Interviewer: What surface does the binder cover?

Designer: A patch of helices and loops on a DsrE family protein from Bacteroidota, where exposed hydrophobic side chains lie among polar and charged ones. All the structures and outcomes we discuss are computational predictions, not measurements.

Interviewer: The target sequence is: MKNIKLLLLFVLLATSTNLFAQKKQHKIVFQFTNANDTMQQKAFVKQLENLTEYWPKAKYEVVLYNQGIELLMITNTFYLERLTALKNKGVQFLICENTLKNRKLSKDIFVKELVAYIPAGIAEIVEKQEQGWSYIKGGF

The starting design, a 64-residue minibinder, is: SLFDALDDGMTEEEYLREKKKDEEFAKKRAPAIEKYQAKKAAGGNPEEDKEEFKRESARIRAEV

Folding the sequences together gives this model.
Amino acid sequence: MKNIKLLLLFVLLATSTNLFAQKKQHKIVFQFTNANDTMQQKAFVKQLENLTEYWPKAKYEVVLYNQGIELLMITNTFYLERLTALKNKGVQFLICENTLKNRKLSKDIFVKELVAYIPAGIAEIVEKQEQGWSYIKGGF
Amino acid sequence: SLFDALDDGMTEEEYLREKKKDEEFAKKRAPAIEKYQAKKAAGGNPEEDKEEFKRESARIRAEV
């Protein structure tokens, strides 16, 4: 009898934690493709700052491909200090390797400490949406 | 577009002012980019050269 009540309490606690785990954690995947326009860089950085302030515990993934990779190229970024702060708040900046291959670019052109790499930018965006992440086109 | 920036609460005056600051930053940073690229081509120390460039860029950003 005591073991049955303890088992039921454990099952109730386990199901309760599952219900809370199903409660909202915002997960946002950004597409960003136009960092060759510095006003696009500025607008996107501001969007990330606004959202990270509004939802500080949300998950943020930024998928950079085409001209979006210039956001974190050492010589092309306009907002290195602000992007570093965003990385420290948990924003993940992901560089599309297919873009690098197609443009014959080396990884040494990026701010190494701020970036990670994924095989295909478009595929990452699709996979995250299938996993329940919200999609936002970065910048304007 | 400018319209999206305006919808995000930025006035046209703020947009144009920030665009002018970015243009000035690009002009002032161009010599530092040339210096960094020359050091990279000459086989310099990549880590030290990147950090020097980052410091110079930050200094220039603060001036603008």

How do they meet?

Designer: Binder helix 2 runs past the target's T38, M39 and K42 and along its loop from I74 to Y79. Helix 3 meets that loop and target residues D108, K112 and E113, while helix 1 reaches the target's F140. Each variant is compared with the current lead, initially the starting design.

Interviewer: Take A26V. The binder's A26, in helix 2, rests against the target's F78.

Designer: Predicted binding is weaker, and the binder has no reliable placement. Valine is larger and branches beside the backbone, so it probably crowds a snug contact.

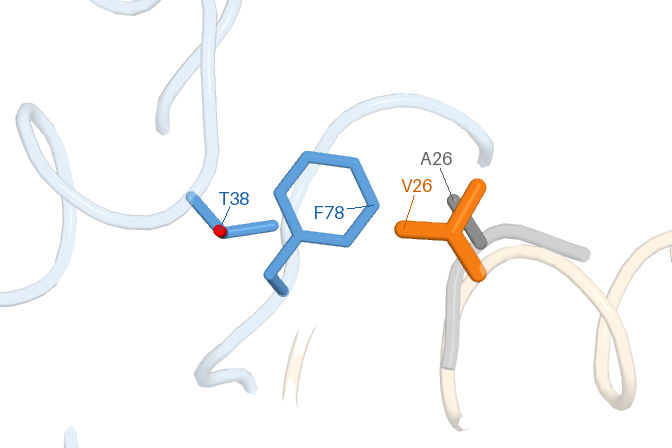
A26V near target T38 and F78, with the old side chain gray, the new one orange and target residues blue. Only one of the repeated predictions is pictured each time, with dashes for its possible hydrogen bonds; the text follows the consensus of the predictions, so the two can differ.

Interviewer: What about S1I+E51D? The binder's terminal S1 grazes target F140, and E51 in helix 3 lies near the similarly charged target E113.

Designer: Predicted affinity is essentially unchanged. Neither new residue keeps a steady contact. Shortening the acid may ease repulsion, but the pair brings no net benefit.

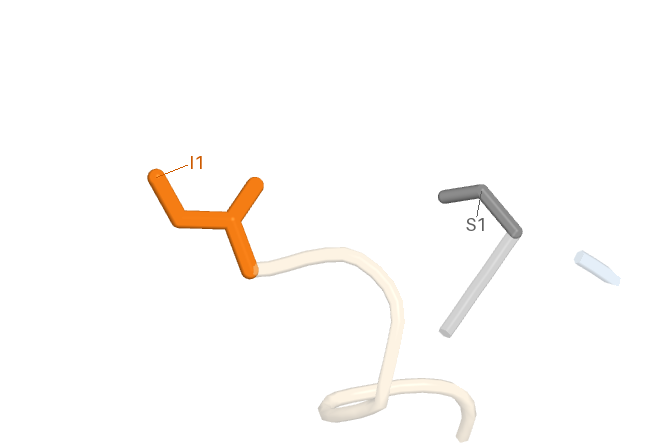
S1I, with the old binder overlaid on the new pose and no target residue near enough to draw.

Interviewer: And D8Q+R61I? D8 in helix 1 has no consistent partner, while R61 in helix 3 brushes target F78 and Y79.

Designer: The modelled interface deteriorates sharply, leaving the binding arrangement uncertain. Such light contacts don't explain the loss, and either substitution could be responsible.

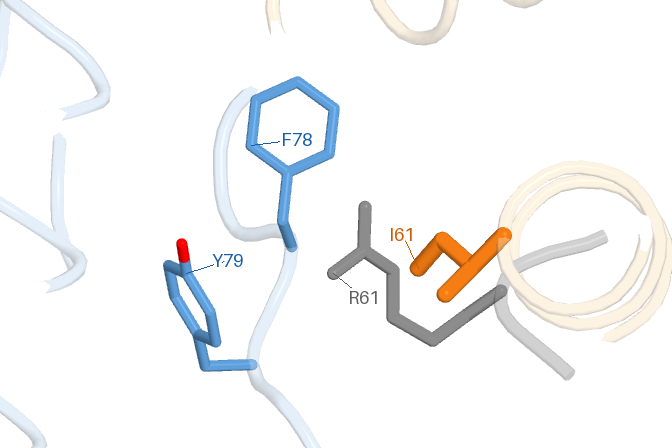
R61I beside target F78 and Y79.

Interviewer: I33 in helix 2 lies against the target's T75. What does I33F do?

Designer: Predicted binding is much weaker, with no dependable docking position. An aromatic ring is probably too bulky for the space beside that threonine.

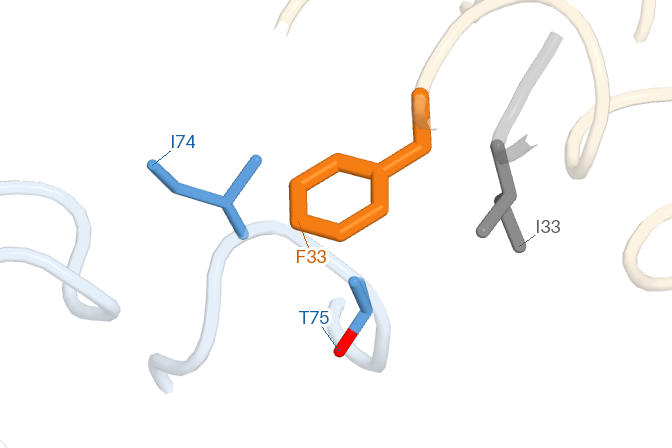
I33F with target I74 and T75.

Interviewer: A26I returns to the alanine facing target F78.

Designer: Predicted affinity is far lower, and the complex is poorly defined. Isoleucine costs more than valine did, which suggests that the penalty grows with size here.

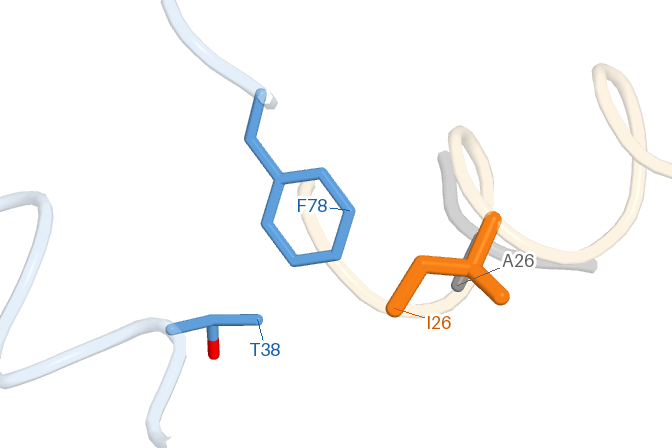
A26I near target T38 and F78.

Interviewer: Next is S1D+D22N. S1 skims target F140. D22, in helix 2, hydrogen-bonds to target T38 and Y79 and leans on T38 and F78.

Designer: The modelled interface holds about level, though the binder shifts. D1 still skims F140, while N22 moves against target N36 and D37, hydrogen-bonding to D37. Binder R29 gains a salt bridge to target E70, but binder E18 and K19 lose target K42 and M39, respectively. These and other gains and losses seem to cancel.

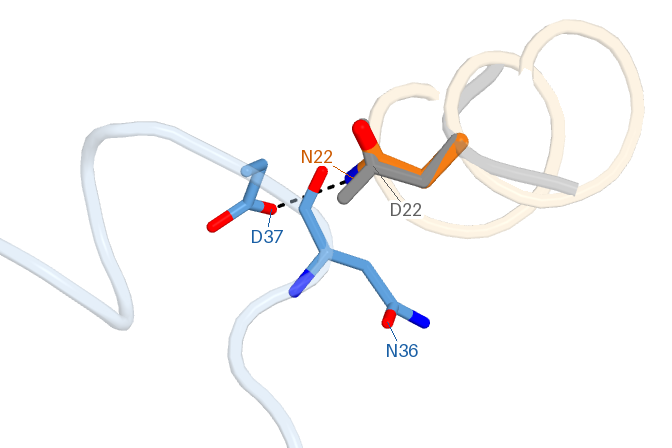
D22N by target N36 and D37, with the old binder overlaid on the new pose.

Interviewer: How does F25L+F53D fare? F25 in helix 2 meets target F78, and F53 in helix 3 covers target I74 and T75.

Designer: Predicted binding is far weaker, and no convincing fit emerges. Both rings are gone, and putting a charge against I74 is plausibly costly, but the substitutions can't be separated.

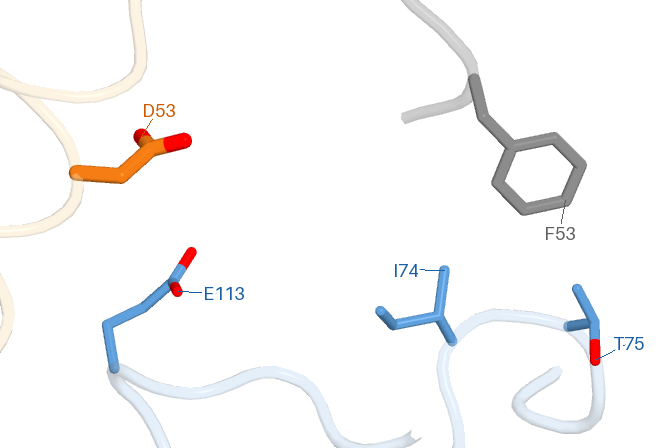
F53D with target I74, T75 and E113, the variant overlaid on the earlier design's pose.

Interviewer: Q37Y changes a helix 2 glutamine that only just reaches target T75.

Designer: The modelled interface deteriorates, and the binder's position becomes doubtful. Tyrosine may be too large there, although the faint original contact offers little explanation.

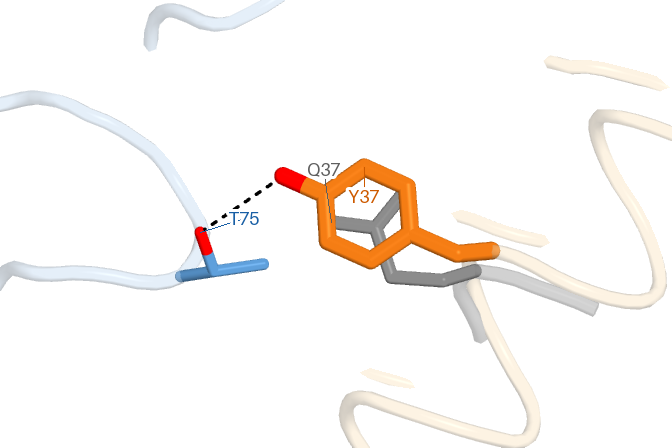
Q37Y beside target T75.

Interviewer: K50 in helix 3 lies on target I74 and hydrogen-bonds to the backbone of target D108. What happens with K50L?

Designer: Predicted affinity stays about the same. Leucine can't make that bond and only brushes target L80, V111 and E113. The binder shifts, losing the salt bridge from its E47 to target K112 and the bond from its R29 to target T75. Its K40 now bonds to the D108 backbone and its F53 reaches L80, which may compensate.

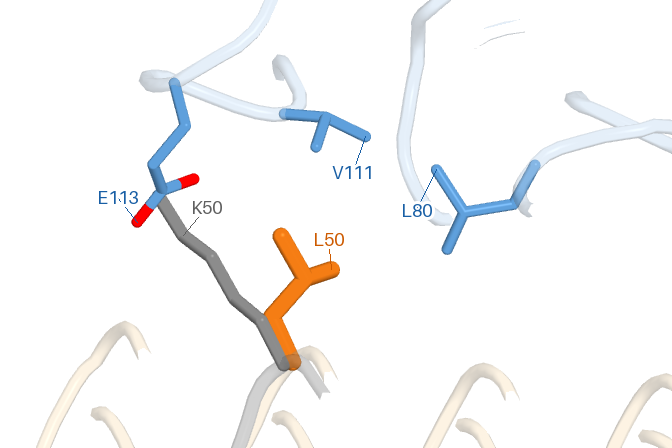
K50L near target L80, V111 and E113, with the old binder overlaid on the new pose.

Interviewer: Consider R29I+K54N. R29 in helix 2 hydrogen-bonds to the backbone of target T75 and T77 and touches F78. K54 in helix 3 lies against target L80 and forms a salt bridge with E113.

Designer: Predicted binding is much weaker, without a trustworthy arrangement. Isoleucine's side chain can't donate hydrogen bonds, and asparagine is short and uncharged. Either loss could matter.

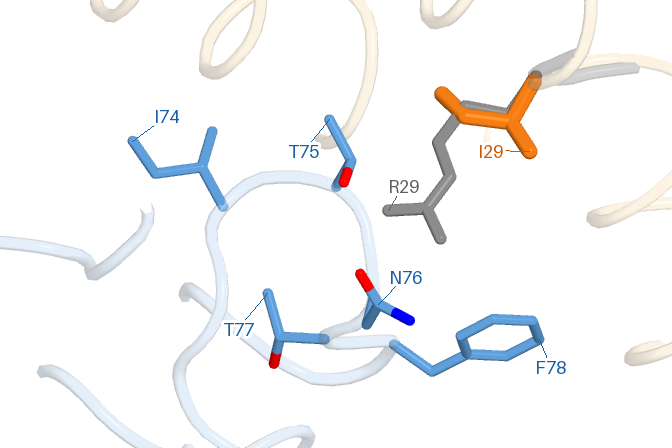
R29I with target I74, T75, N76, T77 and F78, the variant overlaid on the earlier design's pose.

Interviewer: I33S replaces the isoleucine on target T75 with something small and polar.

Designer: Predicted affinity is lower, and the placement is unreliable. Serine probably gives up hydrophobic contact. Together with the larger penalty for phenylalanine, this suggests a space suited to a medium-sized aliphatic side chain.

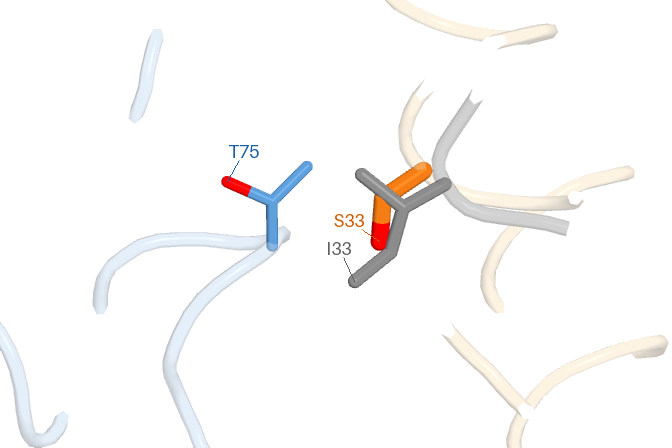
I33S beside target T75.

Interviewer: And S1W, at the serine grazing target F140?

Designer: The modelled interface is much as before. Tryptophan finds no lasting partner, although binder L6 gains a backbone hydrogen bond to target N50. The chain end is probably too mobile for its side chain to matter much.

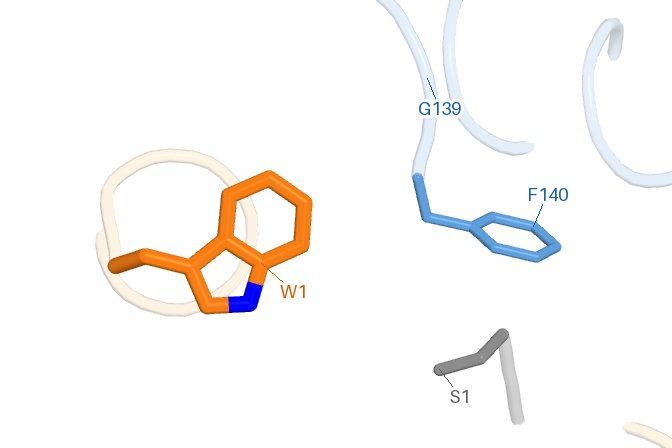
S1W near target G139 and F140, with the old binder overlaid on the new pose.

Interviewer: E51L removes the binder's negative charge near target E113.

Designer: Predicted binding is weaker, with the docking left uncertain. Removing a repulsion should help, so the contacts don't explain this. Since aspartate was tolerated alongside S1I, the position may prefer a polar side chain.

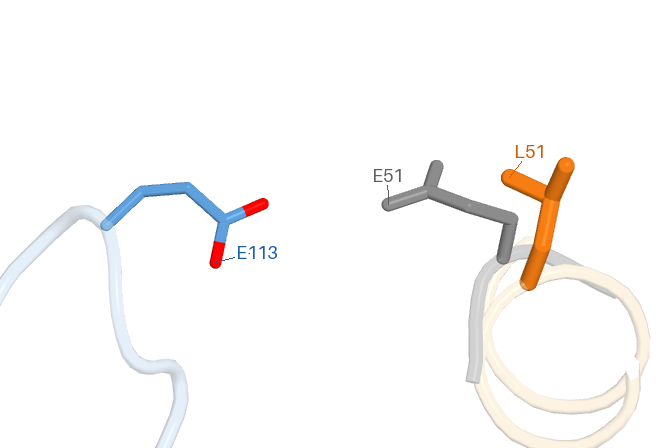
E51L beside target E113.

Interviewer: D7K reverses a charge in helix 1, where D7 has no steady hold on the target.

Designer: Predicted affinity is higher, and this variant becomes the current lead. K7 has no steady contact in this model either, so direct interactions don't account for the gain. A change in the binder's charge balance is one possibility.

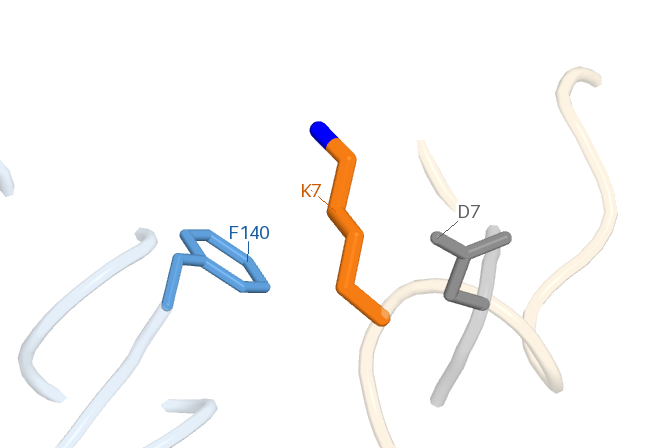
D7K near target F140, with the old binder overlaid on the new pose.

Interviewer: Now D22N, added to that lead. Here D22 bonds to target T38 and Y79, touches T38 and F78, and forms a salt bridge with K42.

Designer: The modelled interface improves greatly, so N22 is carried forward with K7. Asparagine gives up the salt bridge but keeps the hydrogen bonds and packing. Binder M10 gains contact with target K42, while binder R29 leaves F78. A neutral amide may be easier to bury than a carboxylate. But D22N brought no gain when paired with S1D and lacking K7, so the benefit seems to depend on context.

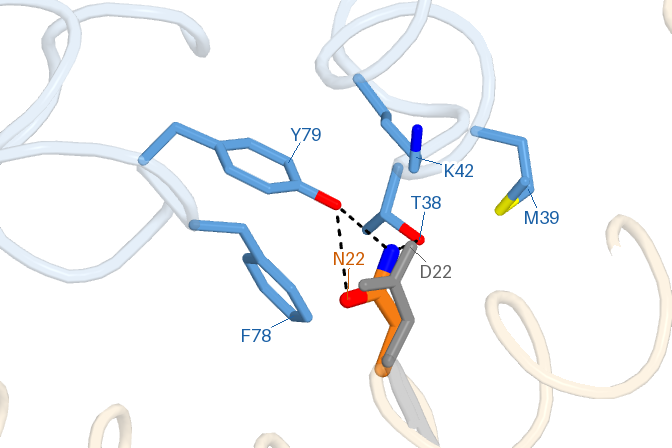
D22N among target T38, M39, K42, F78 and Y79.

Interviewer: What of E18A+F53M? E18 in helix 2 rests on target M39 and K42, and F53 on target I74 and T75.

Designer: Predicted binding is far weaker, and no clear complex forms in the model. Alanine has little reach, and methionine lacks a flat ring, so both patches may lose packing. Both variants replacing F53 suffer badly, but neither isolates it.

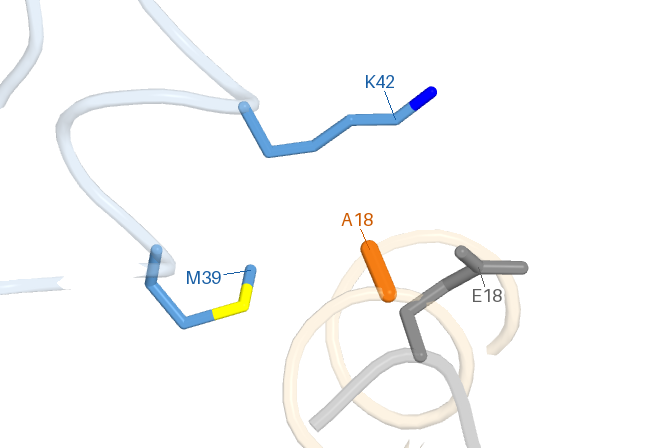
E18A beside target M39 and K42.

Interviewer: K50R+A58N alters helix 3. K50 contacts target I74 and the D108 backbone, while A58 just brushes target E81.

Designer: Predicted affinity is higher, and both substitutions join the current lead. R50 preserves the lysine's contacts, despite lying near the target's positive K112, and N58 settles against E81. Arginine's broader hydrogen-bonding group or asparagine's extra reach could help, but neither gets sole credit.

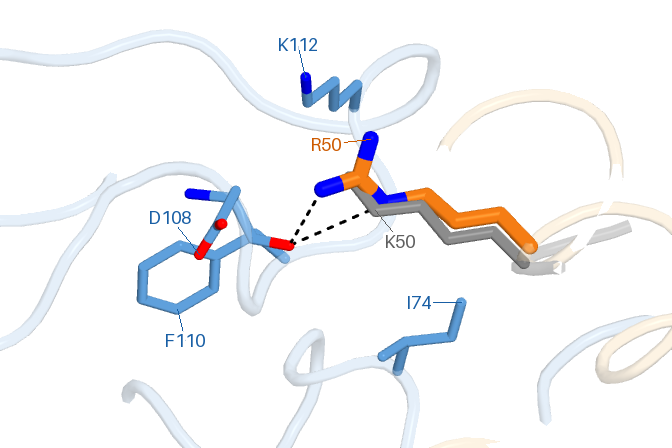
K50R with target I74, D108, F110 and K112.

Interviewer: And D8A? In the current lead, D8 in helix 1 touches target A43.

Designer: Predicted binding is about equal, so D8 stays. A8 meets target F140 instead, and binder M10 loses target K42. It looks like an even trade at the interface's edge.

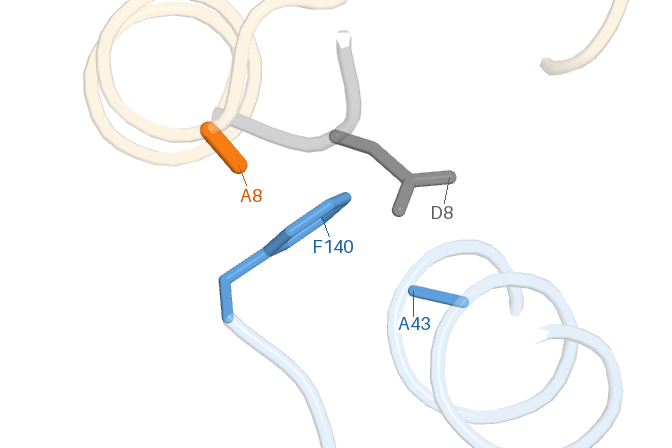
D8A with target A43 and F140.

Interviewer: Which design is best overall?

Designer: The one carrying D7K+D22N+K50R+A58N. Its predicted binding is much stronger than the starting design's, and its interface is modelled with confidence. Its sequence is: SLFDALKDGMTEEEYLREKKKNEEFAKKRAPAIEKYQAKKAAGGNPEEDREEFKRESNRIRAEV

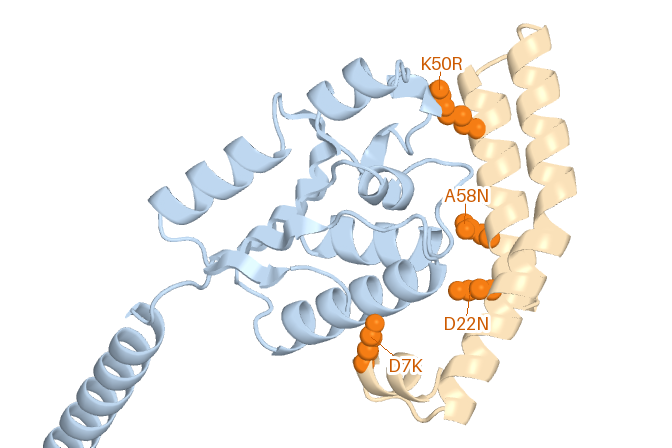
The final complex, with the target pale blue, the binder pale orange and side chains that differ from the start as orange spheres.

Interviewer: What does this target want from a binder?

Designer: The predictions favor a close fit around its loop from I74 to Y79. On the binder, that means a small alanine at 26 against F78, a medium aliphatic residue at 33 against T75 and, in the K7 background, a neutral asparagine at 22 bonding to T38 and Y79.

Less certainly, because they changed only in pairs, the predictions favor keeping the binder's aromatic F25 and F53, R29 for bonds to the loop backbone, E18 against target M39 and K42, and K54 opposite target E113. They also favor lysine at 7, and arginine at 50 together with asparagine at 58, while position 1 appears tolerant.

They disfavor added bulk at binder positions 26, 33 and 37, serine at 33, and leucine at 51, even though that removes an apparent charge repulsion.